The target is a chemotaxis phosphatase CheX-like domain-containing protein from Legionella, possibly represented here by a single domain.

Target sequence: MNKNSPSIPWIDVIAESASDYARQTLFKDLFHDSMNKNRITESNLTSLSGSYLLLTANKSDIELGFLSDESVLMDLARTILSVSPEVIIPRLDMMDAVNEVINIISGGVKSRVNDQITGGIVLGIPYFLEGDAVQKKIQQGAVETIDFAGMPVTLYVREETQDNL

Its binding site has an acidic helical stretch, with Asp93, Asp96 and Glu100 interspersed among Leu92, Ala97 and Ile104. Nearby are the nonpolar Ile80 and Leu81, followed by a loop bearing Ser82, and a mixed segment running from Tyr21 to Leu30.

The starting design is a helical minibinder of 78 residues: SEEEIREEIIEELEEIKEKLEEIIEKNNEALEILAKERQKAGREEKKEILSIMVEVHFVLRKAEIMYKFAEKIIKELE

Its first helix offers Arg38 to the target's Asp93, while its second lays Leu50, Met53, Val54, His57, Phe58 and Arg61 along the site. All structures and binding effects described here are computed, not measured. Each variant is made from, and compared with, the best design so far, called the working design.

For L50I with R61Y, predicted binding is lower. In the starting design, Leu50 rests against the target's Asp96 and Ala97, and Arg61 lies along target residues 24 to 26 and pairs with Asp29. The variant cannot be placed reliably on the target. Either isoleucine's different branching or the loss of the charge pair could be responsible.

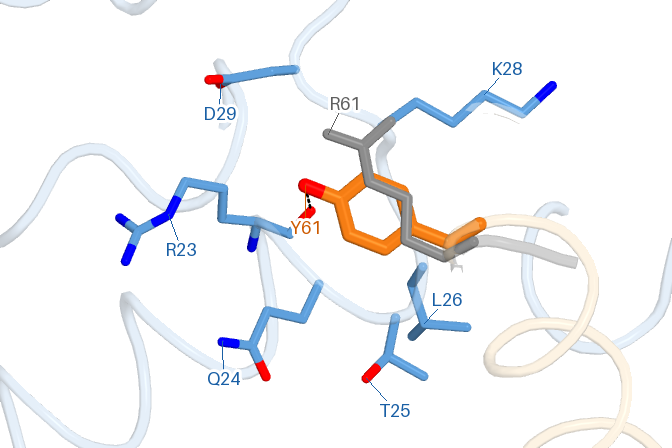
R61Y near target residues Arg23 to Leu26, Lys28 and Asp29, with the old side chain gray, the new one orange and the target's residues blue. The close-ups each come from a single predicted structure, whose polar contacts are dashed; the text follows the consensus of the predictions, so the two can differ.

Computationally, the binder carrying R38Y binds favorably compared with the working design. Like the arginine, Tyr38 touches the target's Leu81 and Asp93, but a hydrogen bond to Asp93 replaces the salt bridge. The binder's Lys46 now pairs with that aspartate, and its Leu31 gains contact with the target's Ser82. Tyrosine plausibly suits this border, offering a ring to the leucine and a hydroxyl to the acid. R38Y is carried forward.

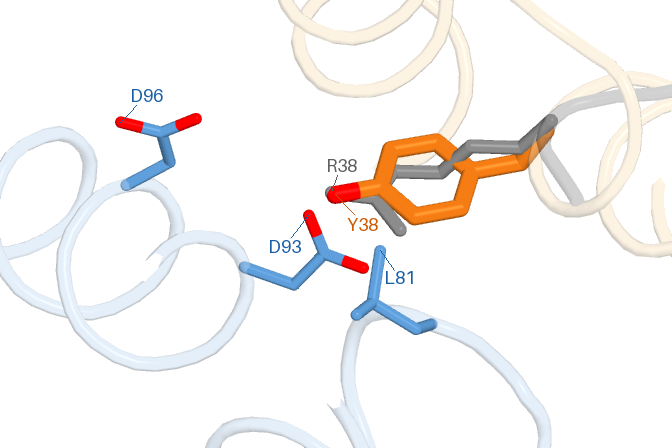
R38Y beside the target's Leu81, Asp93 and Asp96.

The sequence containing L31Y and I65E is predicted to bind much more loosely. Leu31 sits against the target's Ser82, whereas Ile65 has no steady partner. No dependable complex emerges for the variant, so the effects of a larger ring and an added negative charge remain unresolved.

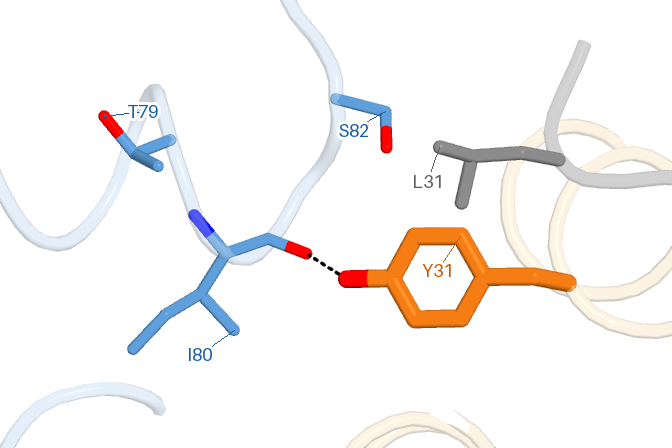
L31Y near the target's Thr79, Ile80 and Ser82.

Think of A35R with R61F as a predicted downgrade to binding. Arg35 reaches the target's Ser82 and Val83, where alanine only grazes the surface. Phe61 meets the target's Arg23, Gln24, Phe27 and Leu30, but cannot make the hydrogen bond that Arg61 now donates to the Arg23 backbone. The binder's His57 gains a hydrogen bond to Ser82, while its Lys46 and Lys47 lose close contact with the acidic stretch. The gains apparently fail to repay the losses.

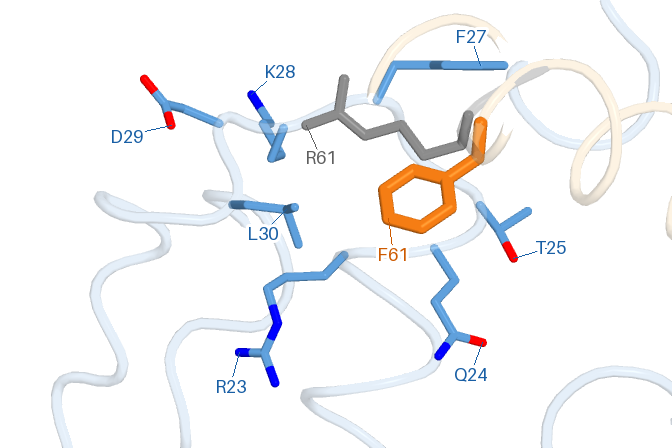
R61F among target residues Arg23 to Thr25 and Phe27 to Leu30.

For M53R, modelled binding is far lower. Met53 lies against the target's Leu81, and with arginine there the binder finds no well-defined position. A charged group is probably a poor replacement at this nonpolar contact.

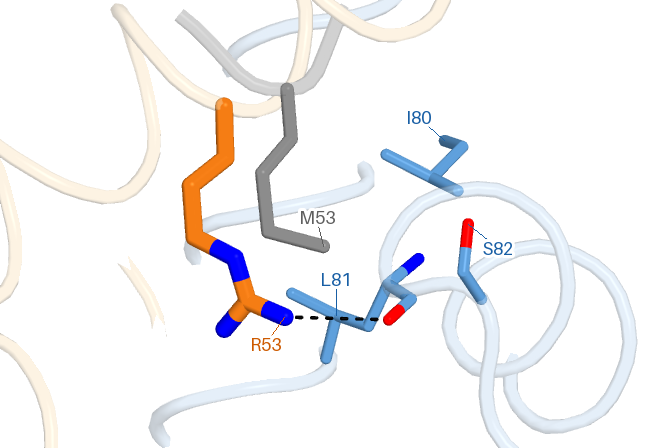
M53R beside the target's Ile80, Leu81 and Ser82.

The binder carrying L50M compares very unfavorably with the working design in the calculations. Leucine's contacts with the target's Asp96 and Ala97 give way to an uncertain binding arrangement. Because methionine is also nonpolar, shape seems to matter here, a reading consistent with the earlier isoleucine variant.

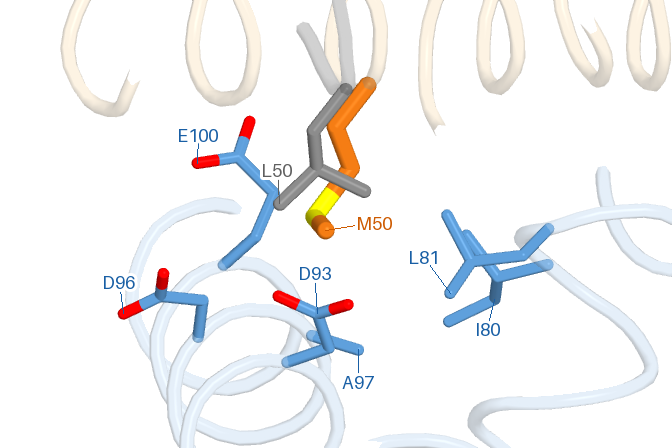
L50M among the target's Ile80, Leu81, Asp93, Asp96, Ala97 and Glu100.

The sequence containing L31S and M53W is expected to bind much more loosely. It shrinks the side chain touching the target's Ser82 and enlarges the one touching Leu81, and the complex can no longer be modelled with confidence. Tryptophan may crowd the contact, though the serine could also contribute.

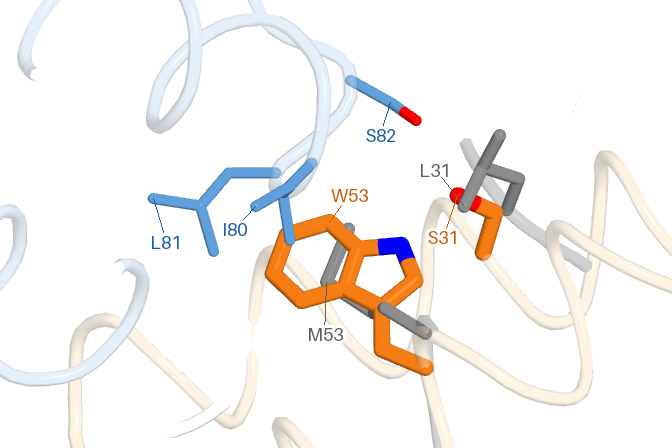
M53W and L31S near the target's Ile80, Leu81 and Ser82.

Y38F with K47V amounts to a predicted downgrade. Phe38 still touches the target's Leu81 and Asp93 but lacks the hydroxyl for a hydrogen bond. Val47 no longer reaches Asp96 as lysine does, and the binder's Leu31 leaves Ser82. Both substitutions remove polar groups facing the acidic stretch, and either may account for the result.

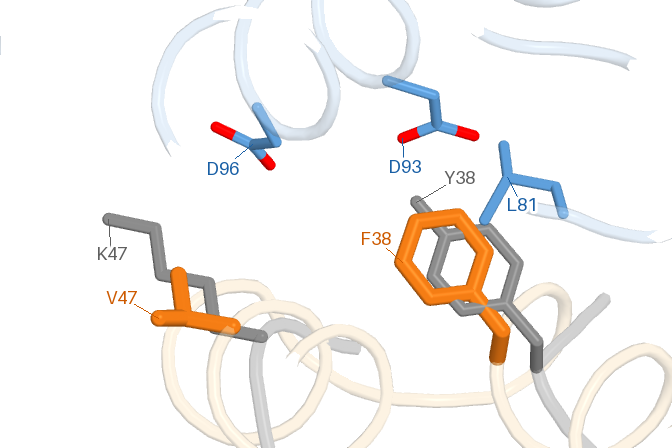
Y38F and K47V beside the target's Leu81, Asp93 and Asp96.

For R61G with E64K, computed binding is higher. Glycine gives up arginine's hydrogen bond to the target's Arg23 backbone and only brushes Gln24 and Phe27. Lys64 leans on the target's Phe27, where glutamate has no steady contact. Removing bulk may let this segment settle against the helix, and reversing the charge may suit the nearby Asp29. The two substitutions are carried forward together.

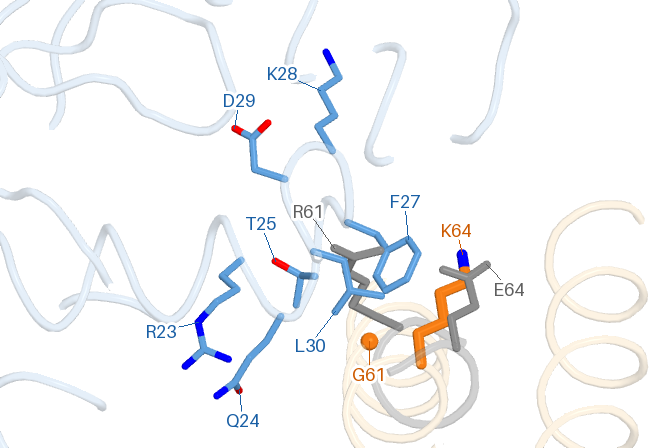
R61G and E64K near target residues Arg23 to Thr25 and Phe27 to Leu30.

Computationally, the binder carrying V54A and I65F binds far less favorably than the working design. Val54 fits against the target's Ile104, which alanine scarcely reaches. Ile65, by now touching the target's Leu30, becomes a phenylalanine with no steady partner. The loss of both nonpolar contacts is a likely explanation.

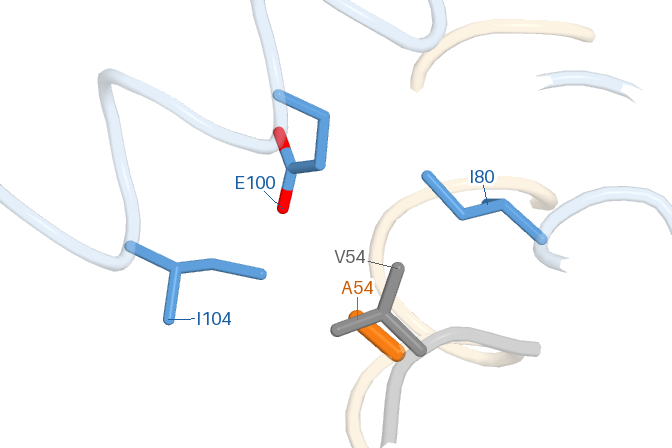
V54A near the target's Ile80, Glu100 and Ile104.

The sequence containing F58I and G61R is predicted to bind much more loosely. Phe58 spans the target's Tyr21, Gln24, Thr25 and Ile104, whereas isoleucine merely skims Gln24 and Thr25. The restored Arg61 contacts those same two residues without regaining its backbone hydrogen bond. Its bulk may hinder a close approach, but the substitutions are not tested separately.

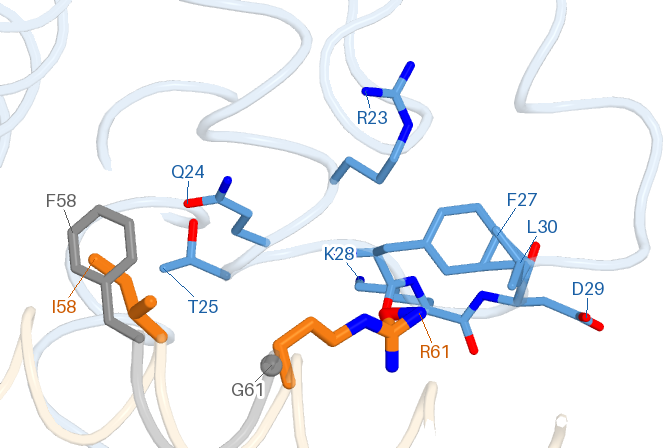
G61R and F58I near target residues Arg23 to Thr25 and Phe27 to Leu30.

Think of F58L with K68R as an expected upgrade to binding. Of phenylalanine's partners, Leu58 keeps only the target's Thr25. Position 68 trades lysine's contact with the target's Phe31 for an arginine salt bridge to Asp29, and the binder's His57 gains contact with Phe27. These additions may outweigh the smaller footprint at position 58. Both substitutions join the working design.

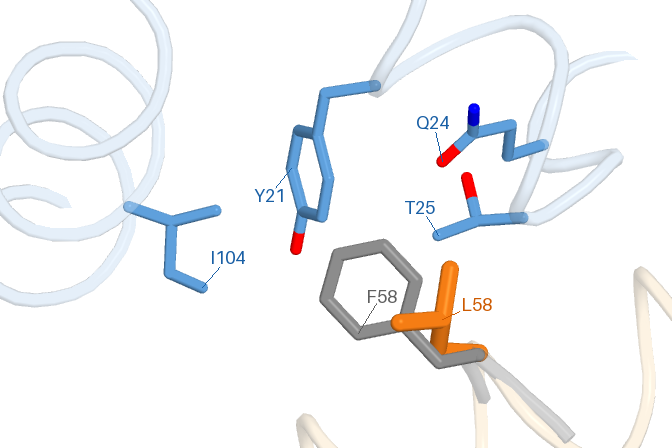
F58L near the target's Tyr21, Gln24, Thr25 and Ile104.

For M53L with R68A, predicted binding is lower. Leu53 preserves methionine's contact with the target's Leu81, but Ala68 cannot pair with Asp29. The binder's Lys64 shifts from the target's Leu26 to Phe27, its Ile65 leaves Leu26, and its His57 exchanges contact with Phe27 for a hydrogen bond to Ser82. The pattern points toward the missing salt bridge, without clearing the leucine.

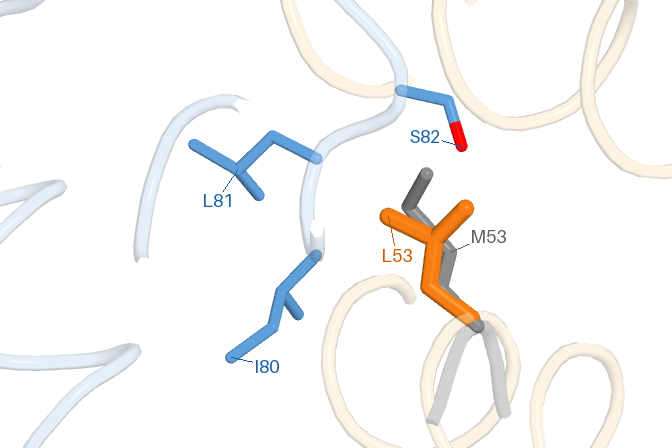
M53L beside the target's Ile80, Leu81 and Ser82.

In the calculations, the binder carrying H57N and R68A compares unfavorably with the working design. His57 nestles against the target's Phe27 and Ile80 and hydrogen-bonds to the backbone of Thr79 and Ile80. The smaller asparagine makes only glancing contacts. The Asp29 salt bridge again disappears, as do the contacts of the binder's Lys64 and Ile65 with Leu26, suggesting that Arg68 helps hold this end in place.

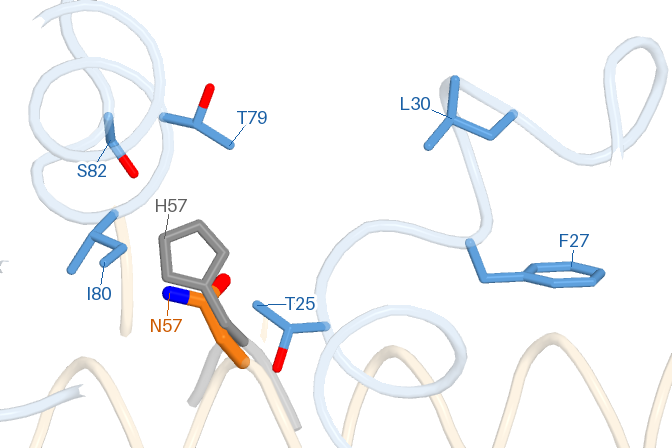
H57N among the target's Thr25, Phe27, Leu30, Thr79, Ile80 and Ser82.

The sequence containing Y38Q is modelled to bind far more loosely. Tyrosine's contacts with the target's Leu81 and Asp93 give way to a complex too uncertain to interpret. Glutamine can also donate hydrogen bonds, so tyrosine's reach and broad ring probably matter as well.

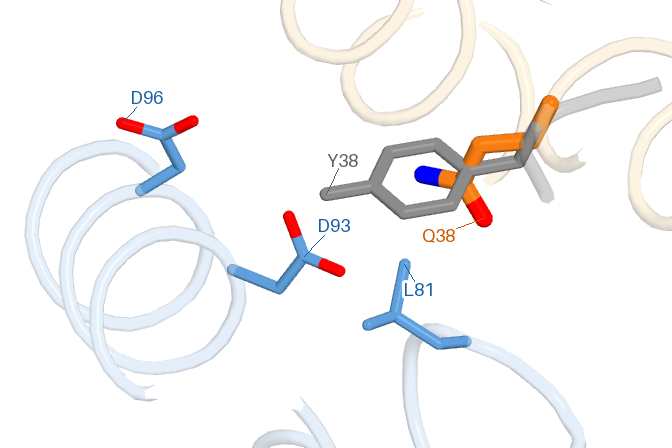
Y38Q, overlaid on the working design's pose, beside the target's Leu81, Asp93 and Asp96.

H57K with L58I counts as a predicted downgrade. Lys57 keeps contact with the target's Ile80 and a hydrogen bond to the Thr79 backbone, and adds one to Ser82, but loses Phe27 and the bond to the Ile80 backbone. Ile58 touches Thr25 as leucine does. Although the binder's Lys62 gains the target's Gln24, the Leu26 contacts and the Asp29 salt bridge vanish, so the cost may lie partly beyond the substituted positions.

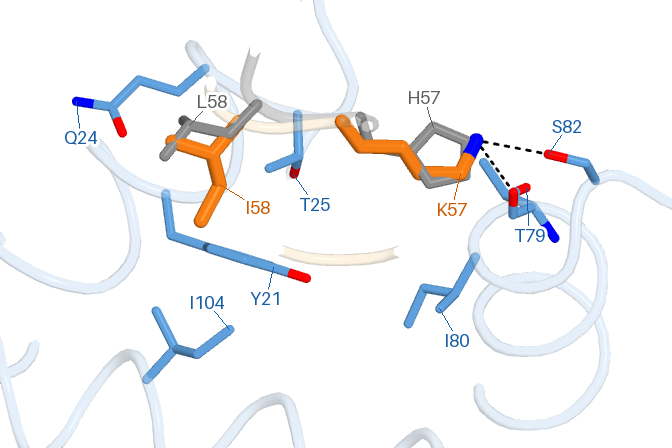
H57K and L58I near the target's Tyr21, Gln24, Thr25, Thr79, Ile80, Ser82 and Ile104.

The best design overall carries R38Y, F58L, R61G, E64K and K68R. It is predicted to bind far better than the starting design, through a confidently modelled interface.

Final sequence: SEEEIREEIIEELEEIKEKLEEIIEKNNEALEILAKEYQKAGREEKKEILSIMVEVHLVLGKAKIMYRFAEKIIKELE

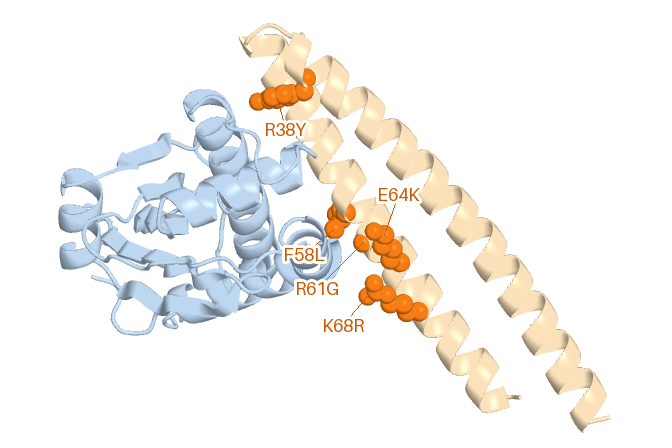
The whole final complex, with the target pale blue, the binder pale orange and the side chains that differ from the start as orange spheres.

The predictions favor a binder with closely fitted nonpolar side chains at the center: Leu50 against the target's Ala97, Met53 against Leu81 and Val54 against Ile104. Facing the target's Asp93 and Asp96, they favor Tyr38, which combines a ring with a hydrogen bond donor, supported by the basic Arg43, Lys46 and Lys47. The binder's Leu31 covers Ser82, and its His57 links the target's Phe27 to the backbone of Thr79 and Ile80.

Along the target's segment from Gln24 to Asp29, the favored arrangement is Leu58 at Thr25, glycine at position 61, Lys64 and Ile65 at Leu26, and Arg68 paired with Asp29, although none of these is tested alone. The clearest substitutions to avoid are glutamine at binder position 38, methionine at 50 and arginine at 53. Paired substitutions also caution against shrinking Val54, replacing His57, placing bulk at 61 or removing the positive charge at 68.